# Reading the interface of a minibinder against a DUF2299 domain-containing protein

The starting design is a 72-residue minibinder that lays its second helix against strands of the target, a DUF2299 domain-containing protein from Nitrososphaerota, with loops making contact alongside. All structures and binding effects here are computed, and none has been measured.

Target sequence, possibly one domain of the protein: MSRLRDNVERWLIHENYDFKQGKSEDATFKIIISNSDGLGNDTEVFEPKDQENILVVGIKIDMKTKQLIRFRELNETEQENFKKKVDDFCYSVKAIGKFLDEDGKKKVGVYIVLDKPEQLNQPSFFKALEEIIEMSEKTNRFLIKTF

Starting binder: EIRVPLYSSSSSRPEPVEVVRVPEDADPRDVRARLRRIAREELSEEDLRYALLSFLFEAGFFVFSLSSFLSR

Backbone model:
């Protein structure tokens, strides 16, 4: 169906990446690159549903059990202040950020959007992958420092 | 309620210049128009793009064409 999916898979195969198909109701395809940051977090590569030729590269960083316990000890005002800090941090690294709650697990999502034709090529894709991995390392340090 | 923090790239501070709060069922076109009006007075085109993307990540991509939404 999607030429973009075929291209991304070809690029990953060419560079010898291991990847799998993910499931998402909000994407025409989702590709998962396991443990891409060496910290146990997976990179997601997807085309948003109804958004032809838009490629999103992102990573979801799980909050560890100890961090979740400390978060839940915060009152509502303190939790809101933490969410503001997440937003500010993601902006500081030039990424689109989102605080996520999935199946009782809290995560920080960090995303890069490739929405221009000149970005939909192999060099630009791998540059975005490299950048998202660097951002994940910075986000992980931010979480450790915060909790 | 969806919060959309507005950051200025011309500011040295890490904090947003404004936080726009909208209902989750707000018409995305009205939200875009509001964000564009604020951006005209205070933000660069890149700052507006970031705010619009932040809103879309919260609201869901399926509501709008991202390319059309970002350009207008």
């Amino acid at each position: 169906m999607s030429r973009l999916r075929d291209n991304v898979e070809r690029w990953l195969i060419h560079e010898n990446y291991d990847f799998k198909q993910g499931k998402s109701e909000d994407a025409t395809f989702k590709i998962i690159i396991s443990n891409s940051d060496g910290l146990g977090n997976d990179t997601e590569v997807f085309e948003p549903k109804d958004q032809e030729n838009i490629l999103v590269v992102g990573i979801k960083i799980d909050m560890k059990t100890k961090q979740l316990i400390r978060f839940r000890e915060l009152n509502e005002t303190e939790q809101e202040n933490f969410k503001k800090k997440v937003d500010d941090f993601c902006y500081s690294v030039k990424a689109i950020g989102k605080f996520l709650d999935e199946d009782g697990k809290k995560k920080v999502g960090v995303y890069i959007v490739l929405d221009k034709p000149e970005q939909l090529n192999q060099p630009s894709f791998f540059k975005a992958l490299e950048e998202i991995i660097e951002m994940s390392e910075k986000t992980n340090r931010f979480l450790i420092k915060t909790f | 309620e969806i919060r959309v923090p507005l950051y200025s790239s011309s500011s040295s501070r890490p904090e947003p210049v404004e936080v726009v709060r909208v209902p989750e069922d707000a018409d995305p076109r009205d939200v875009r128009a509001r964000l564009r009006r604020i951006a005209r007075e205070e933000l660069s085109e890149e700052d507006l793009r970031y705010a619009l993307l932040s809103f879309l990540f919260e609201a869901g991509f399926f509501v709008f064409s991202l390319s059309s939404f970002l350009s207008r």

On the binder's second helix, Tyr50, Leu53 and Phe57 cover a largely hydrophobic patch formed by target Tyr91, Ala95, Ile96, Tyr111 and Val113. Flanking them, Arg49 forms a salt bridge with target Asp115, and Glu58 rests against target Lys98.

Near the binder's N-terminus, Arg3 pairs with Glu80 and Asp87 on a target helix, which loop residue Tyr7 also meets. Toward the binder's C-terminus, Phe61, Phe64 and Leu66 make backbone hydrogen bonds to target Gln51.

Each mutant is built on and compared with the template, meaning the best design so far. Substitutions are always in the binder.

## Y7R

The Y7R mutant is predicted to bind far more weakly and is discarded. Tyr7 packs against target Asp88 and Tyr91 while hydrogen bonding to the Asp88 side chain and the backbone of Asp87 and Asp88. Arginine might seem a natural partner for these acids, yet the mutant has no reliable pose. Positive charge apparently cannot replace the fit of a flat ring tipped with a hydroxyl.

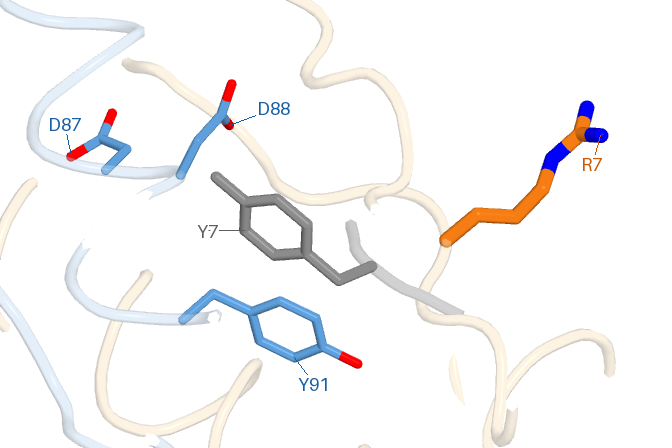
Y7R is overlaid on the template's pose near target Asp87, Asp88 and Tyr91, with the old side chain gray, the new one orange and target residues blue. Throughout, dashed lines are the polar contacts of just the one model drawn; the text goes by what most predictions agree on, which may be fewer bonds.

## Y7E and E58A

Combining Y7E with E58A also gives much weaker predicted binding, so the template stands. The mutant cannot be placed with confidence. Glutamate at position 7 would lose the ring's packing and could be repelled by target Asp87 and Asp88, while alanine offers little to rest against target Lys98. Either change could contribute.

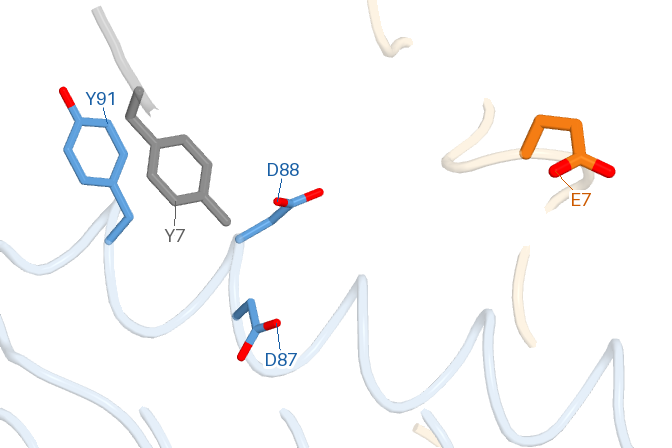
Y7E is superimposed on the template's pose beside target Asp87, Asp88 and Tyr91.

## S9Y, Y50L, F64T and L66S

With S9Y, Y50L, F64T and L66S, the binder is expected to bind far more weakly, and the set is dropped. Ser9 only grazes target Tyr91, but Tyr50 packs against target Tyr91, Ala95 and Ile96 and hydrogen bonds to the Ala95 backbone. Leucine has neither its ring nor its hydroxyl. Small polar residues also replace Phe64 and Leu66 near target Gln51. Without a dependable pose, these effects cannot be separated.

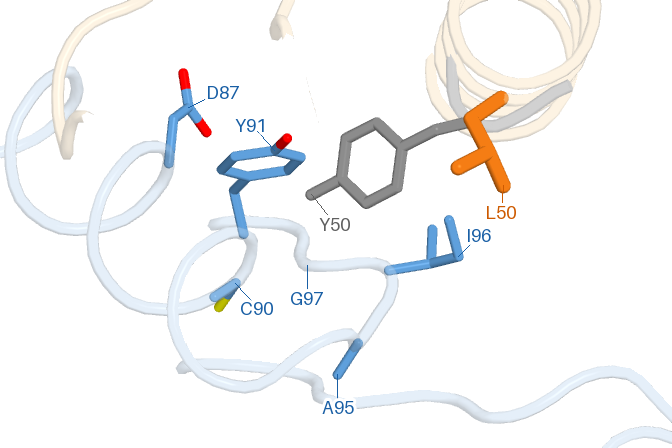
Y50L is laid onto the template's pose among target residues including Tyr91, Ala95 and Ile96.

## E18A, E46D, S54W and E58H

The mutant carrying E18A, E46D, S54W and E58H is predicted to bind more tightly and becomes the template. His58 keeps the packing against target Lys98 and adds a hydrogen bond to the backbone of target Gly97. Asp46 forms a salt bridge with target Lys116, where the longer glutamate had no lasting contact. Trp54 only brushes the target, and position 18 has no steady contact before or after.

Elsewhere, Phe57 gains packing against target Val56, while Arg3 loses its bridge to target Asp87, and Leu53 and Leu66 stop packing against target Ile96 and Gln51, respectively. The new polar contacts plausibly outweigh these losses, though this mutant alone credits no single substitution.

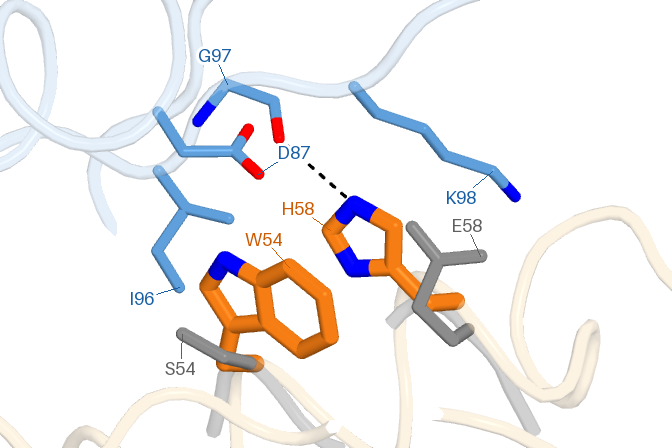
E58H and S54W are shown with target Asp87, Ile96, Gly97 and Lys98.

## L53F and H58F

L53F with H58F weakens predicted binding sharply, and neither is kept. Leu53 fits against target Val113, where a larger ring might crowd the interface. At position 58, phenylalanine preserves aromatic character but lacks histidine's hydrogen-bonding nitrogens. Both explanations are tentative because the mutant's placement is uncertain.

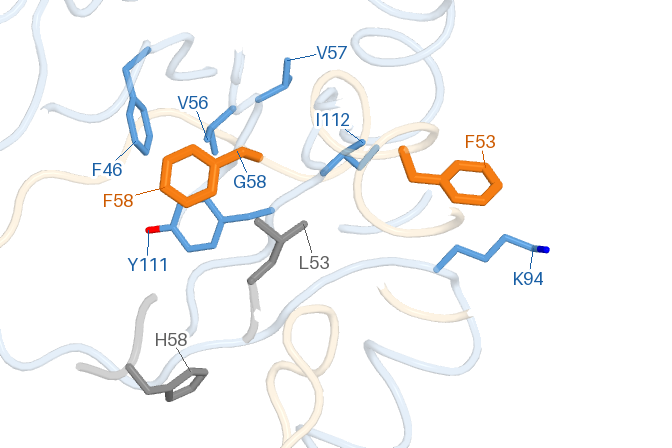
L53F and H58F are overlaid on the template's pose, with target residues including Val56, Lys94 and Tyr111.

## Y7F and Y50Q

The Y7F and Y50Q pair is predicted to bind much more weakly and is set aside. No trustworthy pose emerges, but the chemistry offers a useful contrast. Phe7 keeps the ring that meets target Asp88 and Tyr91 and loses the hydroxyl, whereas Gln50 can still hydrogen bond but has no ring to cover target Tyr91 and Ile96. Each retains only part of what tyrosine supplies.

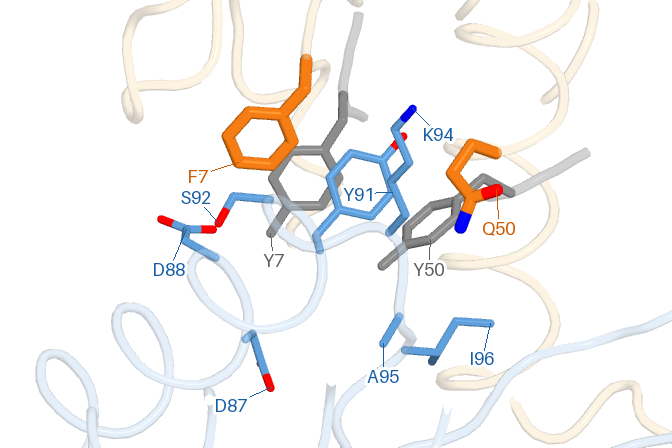
Y50Q and Y7F appear with target residues including Asp88, Tyr91, Ala95 and Ile96.

## S10N and H58L

Introducing S10N and H58L brings a large fall in predicted binding, leaving the template unchanged. The mutant has no convincing pose. Ser10 has no stable target contact to lose, so suspicion falls on position 58. Leucine could pack along target Lys98, but its side chain cannot hydrogen bond to the neighboring Gly97 backbone.

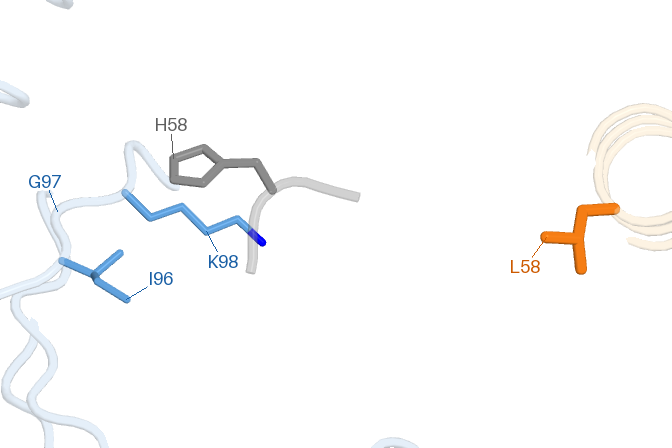
H58L is placed on the template's pose beside target Ile96, Gly97 and Lys98.

## R34E and F64E

With R34E and F64E, the design is predicted to bind more tightly, and both substitutions enter the template. Position 34, on the first helix, has no steady target contact in either form. Phe64, which by now only grazes target Asp26, becomes a glutamate that skims target Asp50 and Gln51.

Binder Phe57 trades its backbone hydrogen bond to target Lys98 for packing against that residue and leaves target Val56, while binder Phe62 loses its packing against target Pro48. These rearrangements do not clearly explain the gain.

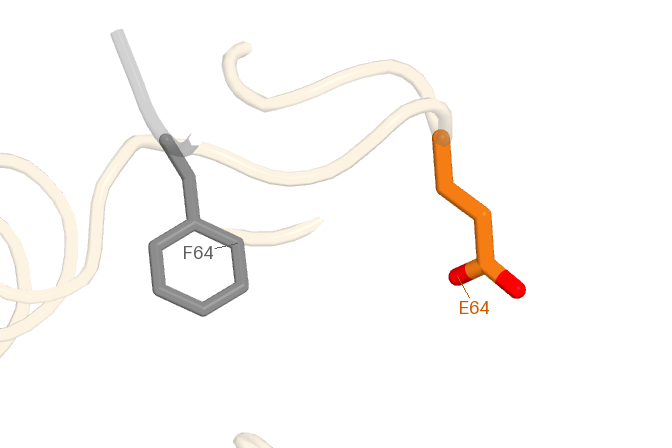
F64E is shown with the old binder laid onto the new pose and no target residue close enough to draw.

## Y7F and Y50Q on the Glu34 and Glu64 template

On the updated template, Y7F and Y50Q are again predicted to make the design bind far more weakly, and are again dropped. Here Tyr7 hydrogen bonds to target Asp88 and the Asp87 backbone, while Tyr50 lies against target Tyr91, Lys94 and Ile96 and bonds to the Ala95 backbone. The mutant's pose remains unresolved, suggesting that the new glutamates cannot compensate for disturbing these contacts.

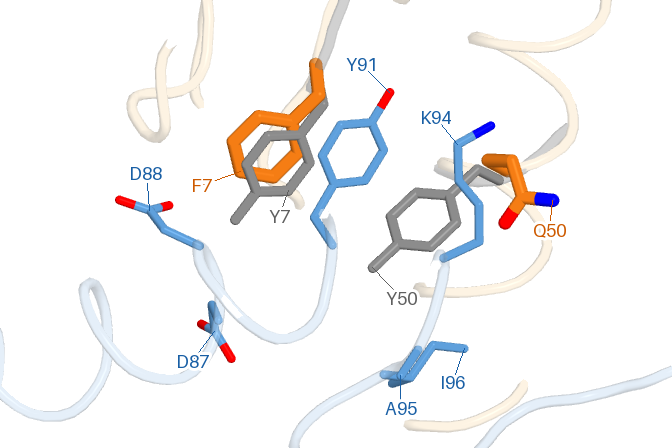
Y7F and Y50Q are overlaid on the template's pose near target Asp87, Asp88, Tyr91 and Lys94 through Ile96.

## R49N, F61G, F62K and V63Q

The combination of R49N, F61G, F62K and V63Q is predicted to bind more weakly and is not retained. Asn49 makes a hydrogen bond to target Asp115 in place of arginine's salt bridge. It removes a positive charge near target Lys116, but also the packing there. Gly61 loses the ring that rested on target Pro48, while positions 62 and 63 make little or no contact before or after.

The binder also shifts, losing the hydrogen bonds from Tyr7 to the target Asp87 backbone and from Leu66 to target Gln51. The cost is probably spread across the interface.

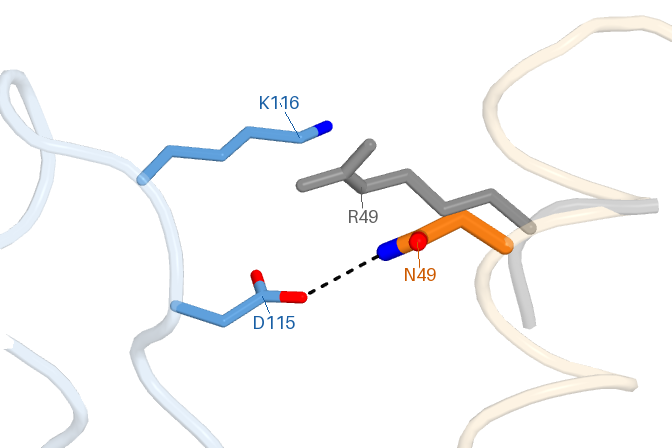
R49N is shown beside target Asp115 and Lys116.

## Y7L and D46F

Predicted binding drops steeply with Y7L and D46F, so the template stays. Leucine is hydrophobic but cannot reproduce tyrosine's side-chain hydrogen bonding near target Asp87 and Asp88. Phenylalanine removes the charge that pairs Asp46 with target Lys116. Lost polar contacts are a reasonable explanation, although there is no reliable pose to confirm it.

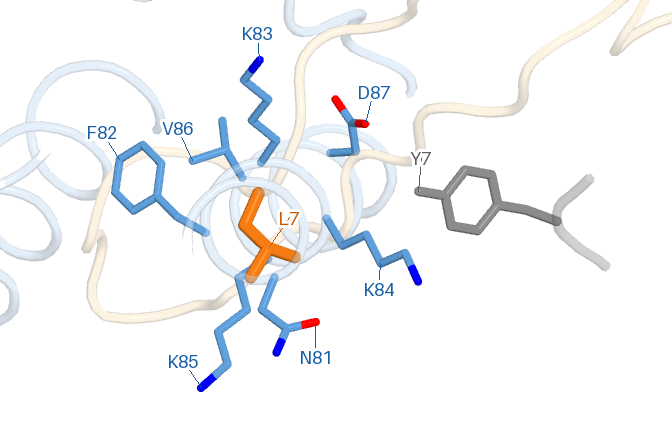
Y7L is superimposed on the template's pose beside target Asn81 through Asp87.

## Y7F and L53S

The Y7F and L53S mutant is expected to bind far more weakly and is rejected. Position 7 loses its hydroxyl near target Asp88, and a small polar serine replaces the leucine covering target Val113. The binder's position becomes uncertain. Y7F has now fared poorly with different partners, which hints that the hydroxyl matters, but each partner could be harmful by itself.

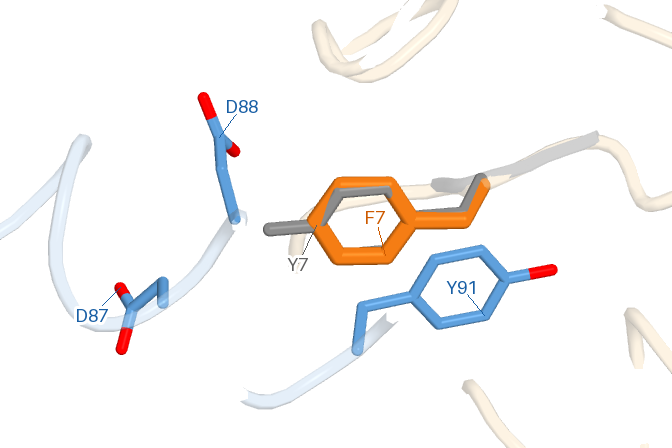
Y7F is laid onto the template's pose next to target Asp87, Asp88 and Tyr91.

## Y50Q and L66F

Together, Y50Q and L66F give much weaker predicted binding and are discarded. Tyr7 is intact this time, yet no dependable pose results. Removing the Tyr50 ring from target Tyr91, Lys94 and Ile96 is a likely cause. Leu66 bonds to target Gln51 through its backbone, which phenylalanine could also do, although the extra bulk might disturb the geometry.

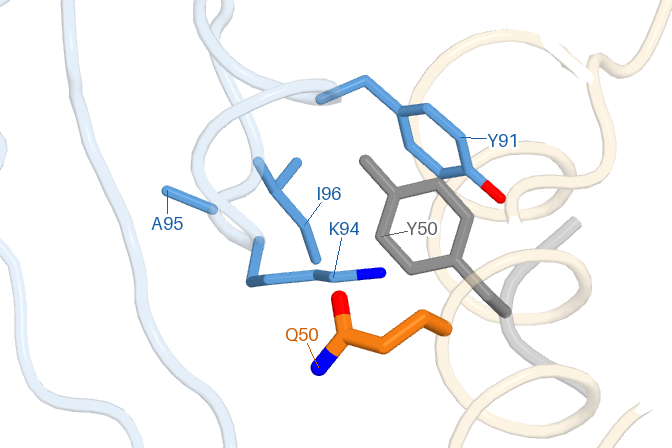
Y50Q appears with target Tyr91, Lys94, Ala95 and Ile96.

## R49F and F57V

A binder with R49F and F57V is predicted to bind far more weakly, and the template holds. Phe57 spans target Ile96, Lys98, Tyr111 and Val113, a surface that the short, branched valine probably cannot cover. Phe49, meanwhile, has no charge to pair with target Asp115. The mutant cannot be positioned reliably, and either loss could be responsible.

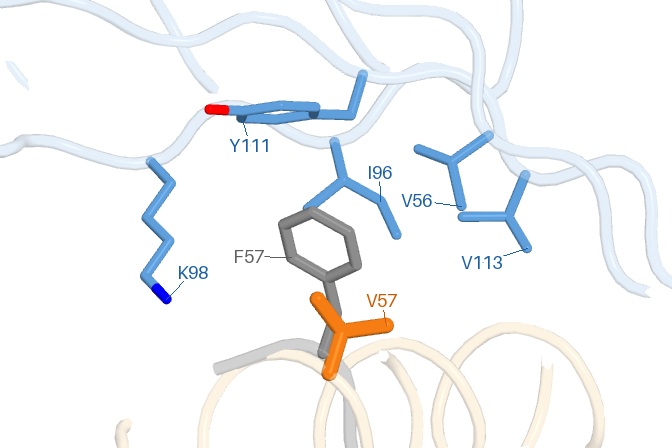
F57V is overlaid on the template's pose among target Val56, Ile96, Lys98, Tyr111 and Val113.

## E15Y and H58G

E15Y with H58G greatly weakens predicted binding and is not carried forward. Glu15 makes only glancing contact with target Asp88, whereas glycine at position 58 removes the whole side chain facing target Gly97 and Lys98. Glycine also tends to destabilize helices. H58G is therefore the likelier cause, though the paired change and an uncertain pose leave this open.

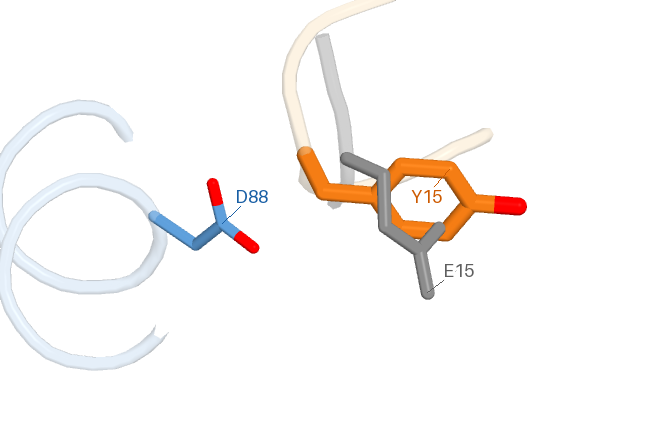
E15Y is placed on the template's pose near target Asp88.

## H58E

On its own, H58E is predicted to make the design bind far more weakly, so histidine stays. Restoring the starting glutamate replaces the hydrogen bond to the target Gly97 backbone and the packing against target Lys98 with a salt bridge to target Lys83. Binder Trp54 gains packing against target Asp87 and Phe57 regains its backbone bond to target Lys98, but Tyr7 loses its bond to the target Asp87 backbone.

This mutant isolates the value of His58 in the current template. A polar ring that can both pack and donate a hydrogen bond seems to suit the site, which also fits the poor results of mutants carrying phenylalanine, leucine or glycine there. A new salt bridge need not repay the contacts it displaces.

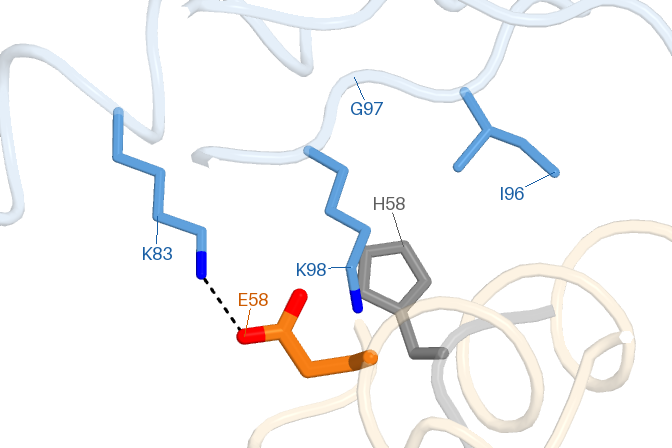
H58E is shown with target Lys83, Ile96, Gly97 and Lys98.

## Y50R and L66F

The Y50R and L66F mutant is expected to bind much more weakly and is left behind. Arginine would put a flexible, positive side chain where the tyrosine ring lies against target Tyr91, Ile96 and the similarly positive Lys94. That looks unfavorable, but no credible pose supports the inference. L66F accompanies both this substitution and the earlier Y50Q, so it may share the blame.

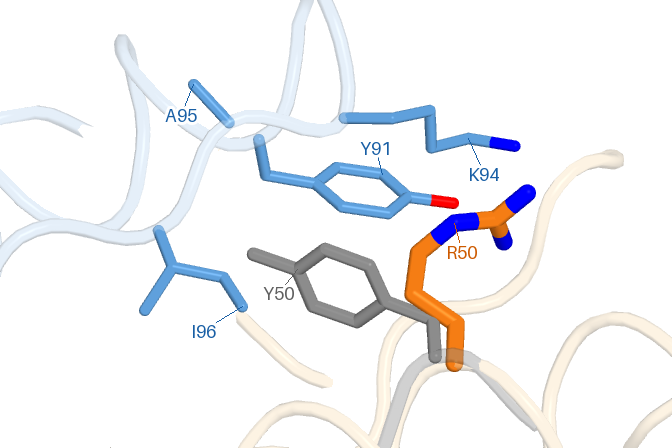
Y50R is superimposed on the template's pose beside target Tyr91, Lys94, Ala95 and Ile96.

## R29D

The R29D mutant is predicted to bind more tightly and becomes the template. Position 29 lies on the first helix, and neither side chain contacts the target steadily. The new contact is elsewhere, between binder Leu70 and target Asp115. Like R34E, this substitution turns a first-helix arginine into an acid, so an indirect effect through charge or conformation is possible, but local contacts do not explain it.

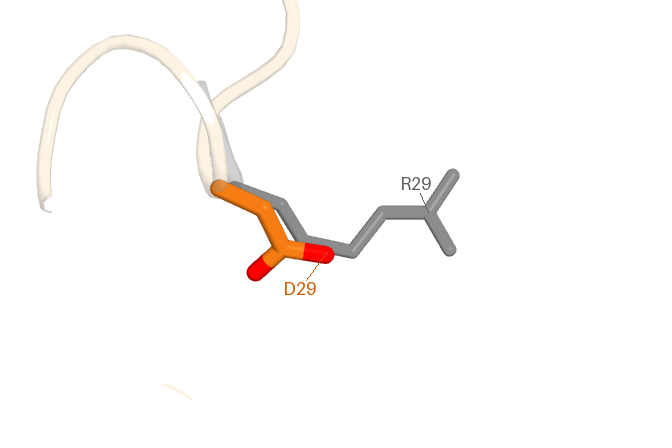
R29D is shown with no target residue near enough to draw.

## The resulting design and what the target wants

The R29D mutant is the best design overall, carrying E18A, R29D, R34E, E46D, S54W, E58H and F64E. It is predicted to bind far more tightly than the starting design, and its interface is modelled with confidence.

Final binder: EIRVPLYSSSSSRPEPVAVVRVPEDADPDDVRAELRRIAREELSEDDLRYALLWFLFHAGFFVESLSSFLSR

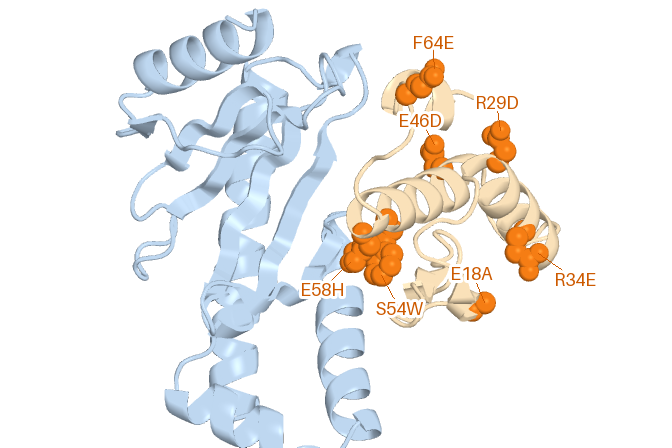
The final complex shows the target in pale blue and the binder in pale orange, with side chains that differ from the start as orange spheres.

The predictions favor a helix that covers the target surface around Ile96 and Val113 with substantial hydrophobic side chains: Tyr50, Leu53 and Phe57, joined by Trp54. The evidence for these comes from modelled contacts and combined substitutions. Single substitutions support Tyr7 against target Asp87, Asp88 and Tyr91, and His58 against target Gly97 and Lys98. Both sites appear to want a ring that also hydrogen bonds.

Around this center, the favored design matches charges, pairing binder Arg3, Asp46 and Arg49 with target Glu80, Lys116 and Asp115, respectively. Its C-terminal segment offers backbone hydrogen bonds to target Gln51 and sets Phe61, Leu66 and Leu70 against target Pro48, Ile54 and Asp115. Acids at binder positions 29, 34 and 64 accompany tighter predicted binding for unclear reasons.

The predictions argue against shrinking the central hydrophobic residues, removing the hydrogen-bonding groups from the interface rings, or exchanging Tyr7 or His58 for a charged residue merely because an opposite charge lies nearby.